# Tuning a minibinder against an XdhC family protein from Chromobacterium

The starting design is a 63-residue minibinder that lays four β-strands against an XdhC family protein from Chromobacterium, whose sequence here may be a single domain. All structures and binding effects described below are computed, and none has been tested experimentally.

Target sequence: MSAAVRGNDETVLAQTLDWLRQGRRVALLTVLGTYGASPRPPGALAAIRDDGVICGSVSGGCVEDDLRREIAEGGVFGPGPATWVRSFGASVEERQRYRLPCGNSLRVAVETAPDPAQLEALLAAVRQRRCLWRRVDYQDGAAYLLNEGPADAFAEDETGFSCCTARAGGC

Starting binder: SKLLRVYIVYRGEDGEIKRIPVELTEEEIEELIRLIKKYAKHPVYIWIKNKNGRWIRERVEKE

Predicted starting complex, target first:
């Protein structure tokens, strides 16, 4: 890595902050895992604005299209901060609908009111090539910054995920 | 039963998205979900405020 990985993270974090400063609502997307061919590794970021404009990519289109539909249904941006996991291709029906090749699936975390102060700290760490960990818990939707974390730069368990700003390179 | 803060989002008959703040018990939320699964014409989103001030999202549609 990781000029390319670092450049994408920097771009998504900076764009998300800019949109939030403009008063837009933004959902931050994090790739959690894939089965089969996938363009983005675990930890990869994207962001979607409340009108469907996207920065970054997690799926080549199918996740993004579903989220745009849910935005139009009023179902993404609620009354306050929330986090959930979106699974694509997990069922036979979804694979047929999305025409996913040979058992491909994708899981993405969606965070609908990411904390600007956390994003600023993450962006600074990416730009400085510092290791800064972020833990996101699924059950209560909380996110935390930490100076240390698991041995792997991205890790998911039953309760959430952890990702380091230097996930494709050394801290 | 304790009242929870709930925010219900759905598409109205006029095609517009409606947003209704309400307070419901857990039992009432479960019954609402059951009725949505039985009768809804469009997806309904139920947002439930948890004790930490964050929201749990449920997307519910007809089965």
């Amino acid at each position: 890595m990781s000029a390319a990985v670092r450049g994408n993270d920097e771009t998504v974090l900076a764009q998300t902050l800019d949109w939030l400063r403009q008063g837009r609502r933004v959902a931050l997307l994090t790739v959690l895992g894939t089965y089969g061919a996938s363009p983005r590794p675990p930890g990869a970021l994207a962001a979607i604005r409340d009108d469907g404009v996207i920065c970054g990519s997690v799926s080549g289109g199918c996740v993004e299209d579903d989220l745009r539909r849910e935005i139009a249904e009023g179902g993404v941006f609620g009354p306050g901060p929330a986090t959930w996991v979106r699974s694509f291709g997990a069922s036979v029906e979804e694979r047929q609908r999305y025409r996913l090749p040979c058992g491909n699936s994708l899981r993405v975390a969606v965070e609908t009111a990411p904390d600007p102060a956390q994003l600023e700290a993450l962006l600074a760490a990416v730009r400085q090539r510092r290791c800064l960990w972020r833990r996101v818990d699924y059950q209560d939707g909380a996110a935390y910054l930490l100076n240390e974390g698991p041995a792997d730069a991205f890790a998911e368990d039953e309760t959430g995920f952890s990702c380091c700003t230097a996930r494709a390179g050394g801290c | 039963s304790k009242l929870l803060r709930v925010y219900i989002v759905y598409r109205g008959e006029d095609g517009e998205i409606k947003r209704i703040p309400v307070e419901l018990t857990e039992e009432e939320i479960e019954e609402l979900i059951r009725l949505i699964k039985k009768y809804a014409k469009h997806p309904v989103y139920i947002w439930i405020k948890n004790k930490n001030g964050r929201w749990i999202r449920e997307r519910v549609e007809k089965e």

The binder covers an acidic stretch of target helix carrying E70 and E73, and the glycine- and proline-rich loop that follows, G74 to A82. Residues numbered 70 and above are always the target's; the lower numbers are the binder's.

On strand 1, Y7 rests on P79, V9 rests on G74, and R11 hydrogen-bonds to the backbone of A72. I17 on strand 2 touches E73. From strand 3, Y45 hydrogen-bonds to E73 and packs against it and G75, while W47 lies across the loop and reaches W84. On strand 4, R54 meets G141, W55 packs on P79 and G80 and pairs backbones with P81, and R57 and R59 form salt bridges with E70 and E73, respectively.

Each variant is compared with the parent sequence, meaning the best design up to that point.

## V9K+W47L

V9K+W47L is predicted to bind far more weakly, and is dropped. The model cannot place this variant with confidence, so there are no new contacts to read. In the parent, V9 sits against G74, and W47 spans V76, G78, P79, A82 and W84. A long, charged lysine may fit poorly against the glycine, and leucine lacks a flat ring to lay over the loop. Either mutation, or both, could be responsible.

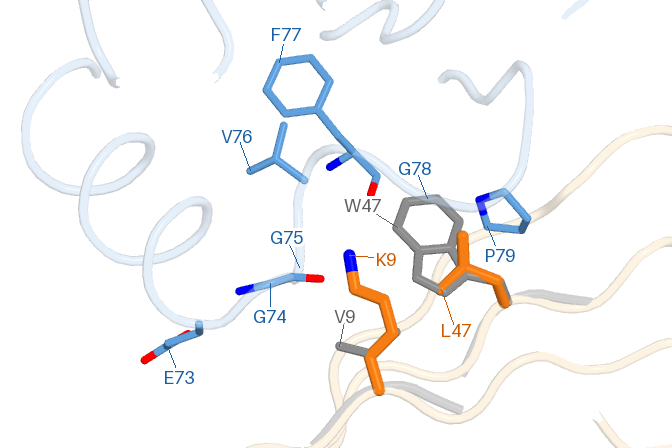
V9K+W47L laid onto the parent's pose near target residues E73 to P79, with old side chains in gray, new ones in orange and the target's residues in blue. The close-ups each come from a single predicted structure, whose polar contacts are dashed; the text goes by what most predictions agree on, which may be fewer bonds.

## Y7E+R59K

With Y7E+R59K, predicted affinity increases, and this becomes the parent sequence. E7 still packs on P79, as the tyrosine did. On strand 4, the salt bridge changes partner: R59 paired with E73, whereas K59 pairs with E70, despite the like charge of R86 nearby. Elsewhere, N50 and N52 gain hydrogen bonds to the D140 backbone, and R54 packs on P81. A better seating of this edge may explain the gain, but neither mutation can be credited alone.

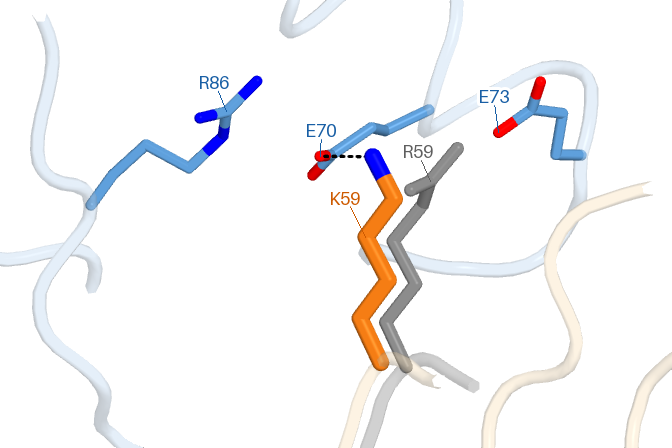
R59K, shown with target residues E70, E73 and R86.

## K59F

K59F lowers predicted affinity and is not kept. Phenylalanine cannot replace the salt bridge to E70 and finds no stable contact of its own. The hydrogen bonds from N50 and N52 to the D140 backbone also disappear. It seems the lysine's attraction to E70 is worth more than any repulsion from R86.

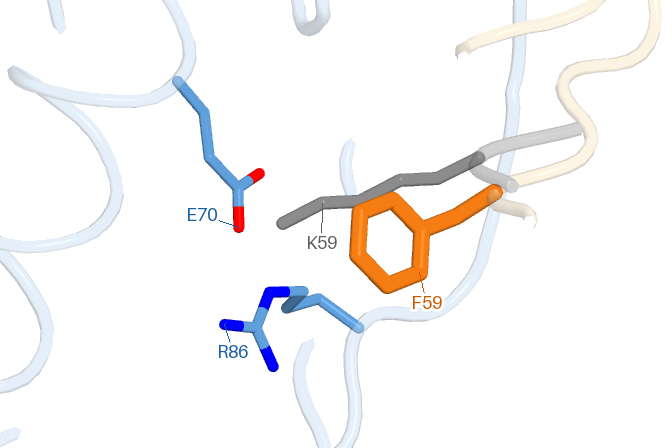
K59F beside target residues E70 and R86.

## K18R

Predicted affinity is essentially unchanged by K18R, so the lysine stays. Neither side chain at this strand 2 position holds a contact with the target, and the swap preserves the charge, leaving little reason for a difference.

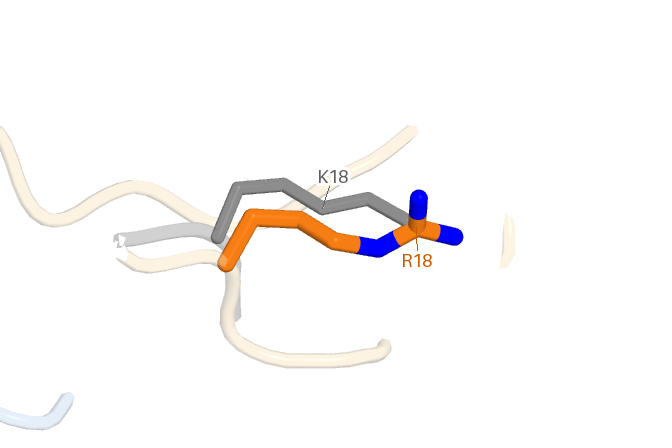
K18R, with no target residue close enough to be drawn.

## I17V

The I17V variant is predicted to bind about as well as the parent and is not carried forward. Valine packs on E73 just as isoleucine does. Both are β-branched and well suited to a strand, and the extra carbon of isoleucine appears to add little.

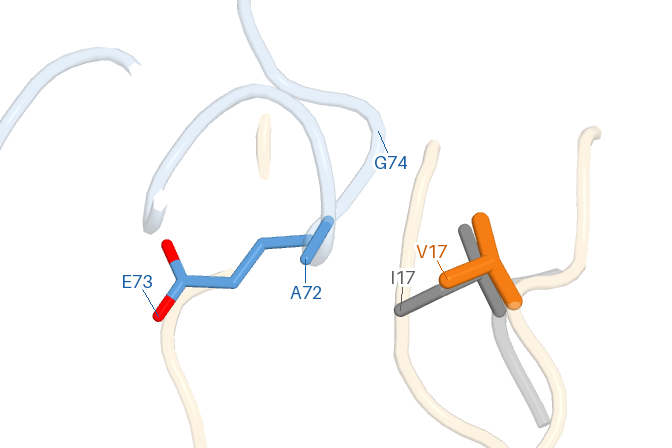
I17V next to target residues A72, E73 and G74.

## R19Y+Y45E

R19Y+Y45E is much less likely to bind, by the model, and the parent stands. No reliable pose emerges. In the parent, R19 on strand 2 only grazes G74, F77 and G78, while Y45 hydrogen-bonds to E73 and packs on E73 and G75. A glutamate at 45 would bring negative charge up to an already acidic patch. That is a plausible cause, though R19Y may contribute too.

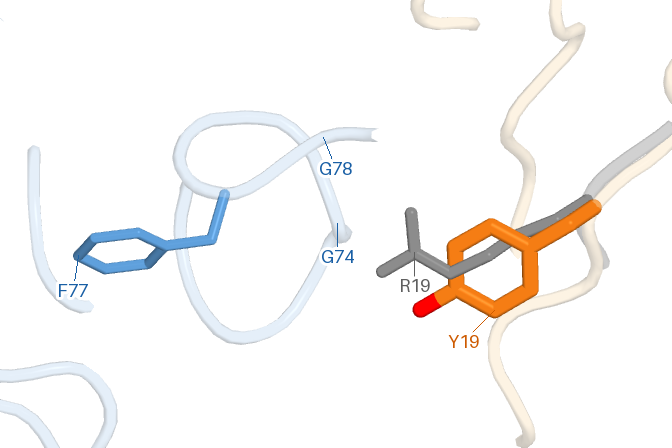
R19Y laid onto the parent's pose, with target residues G74, F77 and G78.

## Y45R

Y45R is predicted to bind far worse and is set aside. The new contacts look attractive: in place of the tyrosine's hydrogen bond and packing at E73, arginine forms salt bridges with E70 and E73 and packs on E70 and G75. However, K59 loses its own bridge to E70, and W47 shifts from G75 to F77. The arginine may be competing with K59, and charge pairing evidently does not make up for the tyrosine.

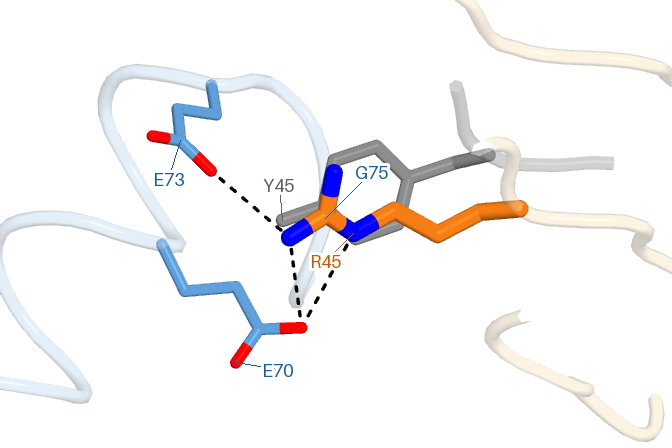
Y45R among target residues E70, E73 and G75.

## I56D

I56D leaves predicted affinity about where it was, and isoleucine is retained. Either residue at this strand 4 position only brushes Q139. The bonding around D140 rearranges: N50 and N52 let go of its backbone, R54 takes it up, and N52 bonds to the side chain instead. These arrangements appear to be roughly equivalent.

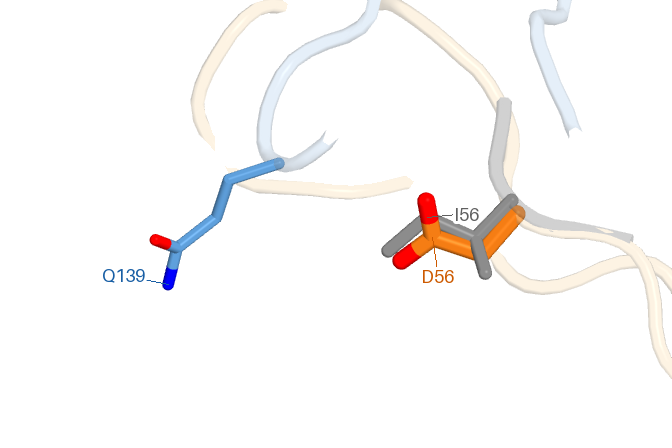
I56D near target residue Q139.

## P43Y

Predicted affinity falls sharply with P43Y, which is discarded. The proline, in the loop leading into strand 3, scarcely reaches E73, whereas tyrosine packs against it. That added contact does not explain the loss. Proline restricts the backbone, so one possibility is that it helps hold the start of the strand, and Y45 with it, in position.

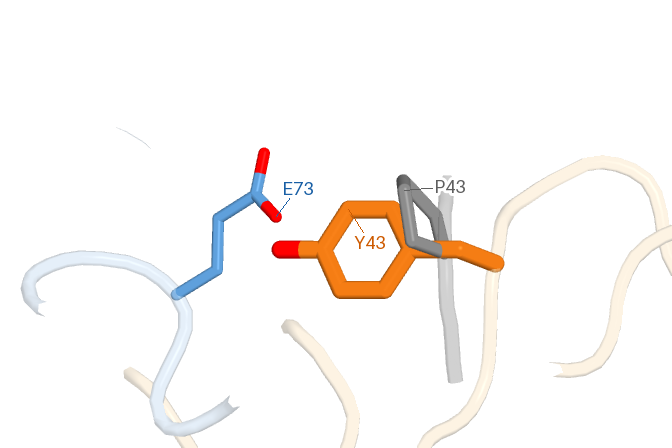
P43Y alongside target residue E73.

## Y45H

Y45H gives a much lower predicted affinity, so tyrosine remains. Histidine reproduces the hydrogen bond to E73 and the packing on E73 and G75. Farther away, N50 and N52 lose their bonds to the D140 backbone, while N52 and R54 pack against that residue. These changes hardly account for so large a drop. Perhaps the smaller, more polar ring makes the same contacts with a poorer fit.

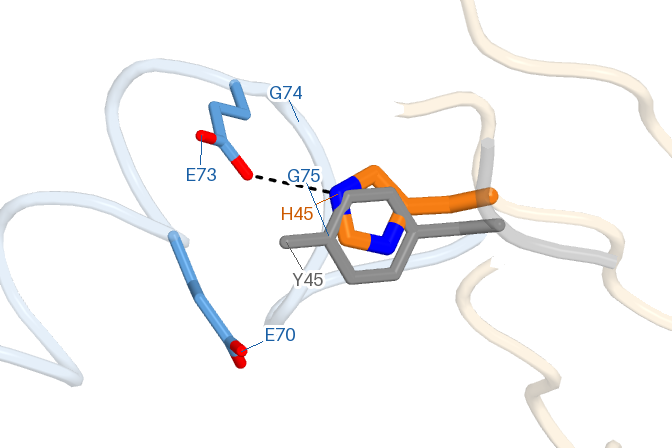
Y45H with target residues E70, E73, G74 and G75.

## Y45H+K59Y

The pair Y45H+K59Y is also predicted to bind far more weakly and is not adopted. H45 keeps the tyrosine's contacts and adds packing on E70, but Y59 gives up the salt bridge to E70 and only skims E73. The N50 and N52 bonds to the D140 backbone go, as does the packing of W55 on P81. Y45H alone already causes a large loss, so the share due to K59Y is unclear; a tyrosine at 59 offers no rescue.

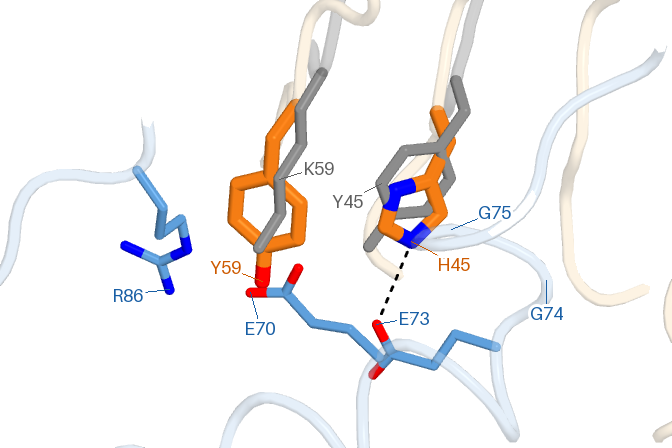
Y45H+K59Y, drawn with target residues E70, E73, G74, G75 and R86.

## K59G

For K59G, predicted affinity is lower, and the parent keeps its lysine. Glycine loses the bridge to E70 and makes no lasting contact. New interactions elsewhere, including a hydrogen bond from W47 to the G74 backbone, do not compensate. Since both a bulky phenylalanine and a minimal glycine do worse here, the missing positive charge is the simplest shared explanation.

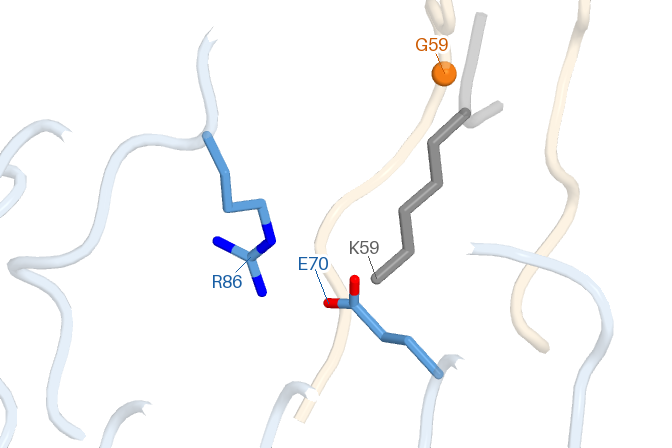
K59G near target residues E70 and R86.

## R11K

R11K makes no appreciable difference to predicted affinity and is left behind. In the current parent, R11 is only in glancing contact with E73, and lysine has no steady partner at all. N50 also loses its hydrogen bond to the D140 backbone, apparently at little cost.

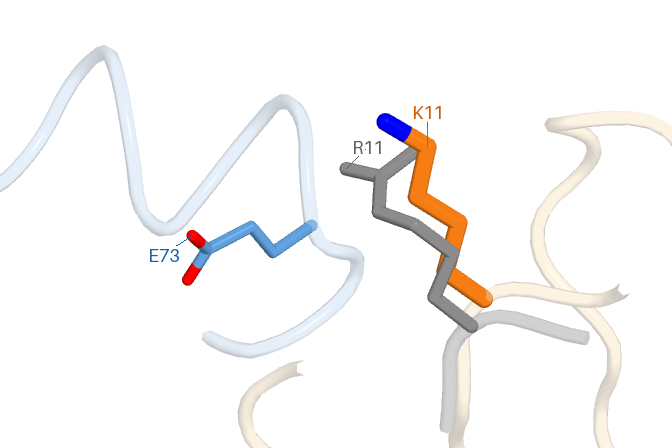
R11K beside target residue E73.

## N50R

N50R is predicted to bind more tightly and becomes the parent sequence. From strand 3, asparagine reached only the backbone of D140. Arginine hydrogen-bonds to the backbones of Y138, Q139 and D140, and packs on D140 as well. R54 adds packing on A142, while W55 loses its packing on P81. The gain probably comes from arginine's length and its guanidinium group, a good hydrogen-bond donor for the backbone carbonyls of a loop.

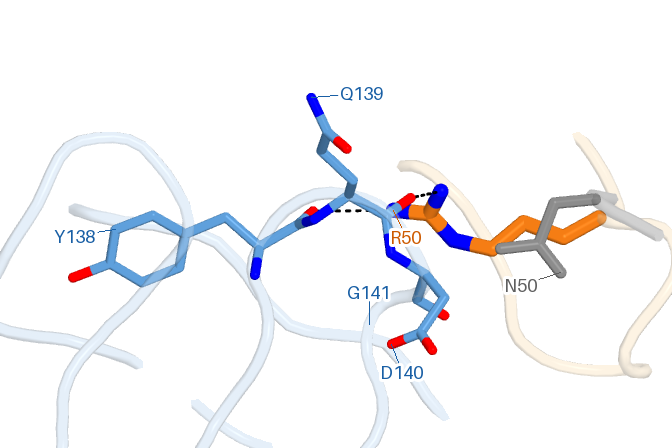
N50R with target residues Y138, Q139, D140 and G141.

## E7G

With E7G, predicted affinity holds roughly steady, and the glutamate stays. Glycine gives up the packing on P79, so that contact seems to contribute little. This also suggests that the earlier gain from Y7E+R59K did not depend on the glutamate side chain, although it cannot separate removing the tyrosine from introducing K59.

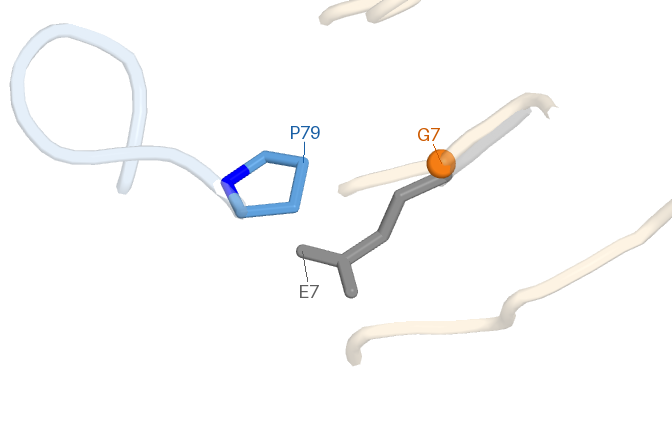
E7G next to target residue P79.

## Y45S

Predicted affinity decreases with Y45S, and the mutation is not retained. Serine is too short to keep the tyrosine's hold on E73 and G75. V9 also leaves G74, and R50 loses its bonds to Y138 and D140, although R11 now pairs with E73 and R54 reaches A82.

The loss is milder than with arginine or histidine, but those were made in a different parent. Taken together, the replacements suggest that this site favors tyrosine's particular combination of reach, ring and hydroxyl.

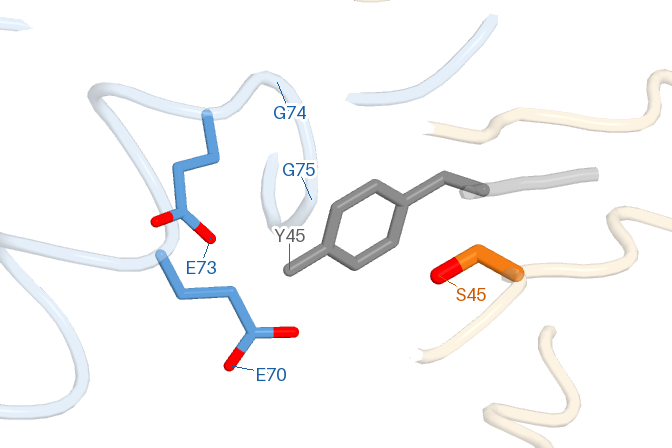
Y45S, shown with target residues E70, E73, G74 and G75.

## W47F

The W47F variant has a higher predicted affinity and takes over as the parent sequence. Phenylalanine keeps the packing on G75, G78 and P79 but gives up the tryptophan's contacts with V76, A82 and W84. Around it, R19 gains a hydrogen bond to the G74 backbone, W55 packs on P81 again, and K59 packs on E70.

The smaller ring may let the sheet settle closer while still offering a flat face to the glycines and proline. Leucine lacks that face, but it was tried only together with V9K, so a need for an aromatic residue remains an inference.

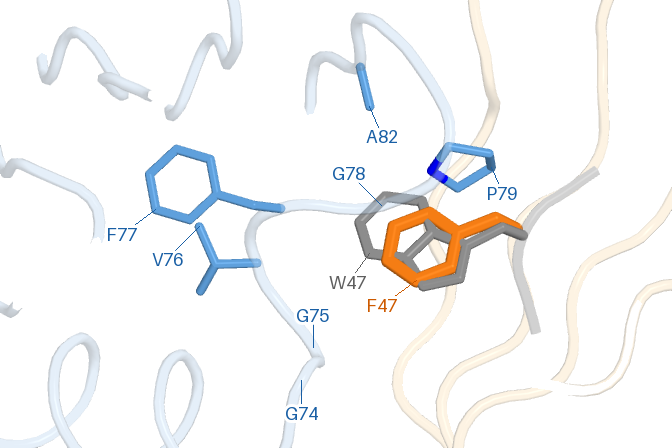
W47F against target residues G74 to P79 and A82.

## R11Q

R11Q is predicted to bind much like the parent and is not taken up. Glutamine loses the arginine's faint contact with E73 and makes no stable one of its own. With lysine similarly neutral in effect, neither the arginine nor its charge seems important here.

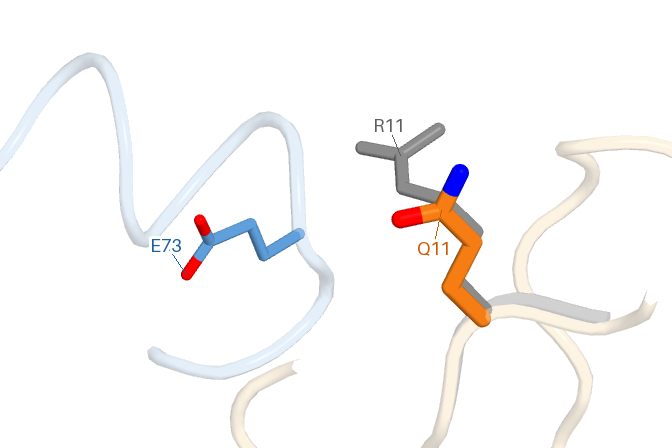
R11Q near target residue E73.

## The resulting design and what the target asks for

The best design carries Y7E+W47F+N50R+R59K. It is predicted to bind far better than the starting design, and its interface is modeled with confidence.

Final binder: SKLLRVEIVYRGEDGEIKRIPVELTEEEIEELIRLIKKYAKHPVYIFIKRKNGRWIREKVEKE

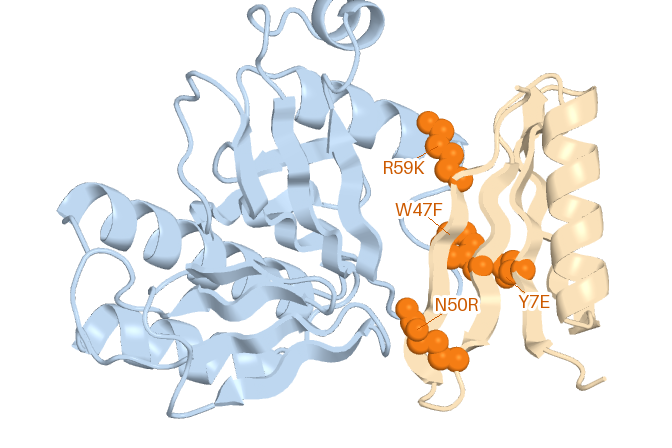
The whole final complex, with the target in pale blue, the binder in pale orange and the side chains that differ from the start as orange spheres.

At the acidic helix, the predictions favor tyrosine at binder position 45, bonded to E73 and lying over G75, and a positive side chain at 59, where lysine pairs with E70. Over the glycine- and proline-rich loop, they favor phenylalanine at 47 above the larger tryptophan. At the Y138 to D140 loop, they favor a long hydrogen-bond donor, arginine, at 50.

R54, W55 and R57 complete the modeled interface, engaging G141 and A142, P79 to P81, and E70, G75 and W84, respectively. They were never mutated, so their importance is inferred from contacts alone. Positions 7, 11, 17, 18 and 56 tolerate the single mutations tried.

The predictions argue against replacing Y45, removing the charge at 59, exchanging P43 for tyrosine, and the combinations V9K+W47L and R19Y+Y45E. They also caution against choosing a side chain simply for the contacts it adds: Y45R gains salt bridges and is predicted to bind far worse, while W47F covers less of the target and is predicted to bind better.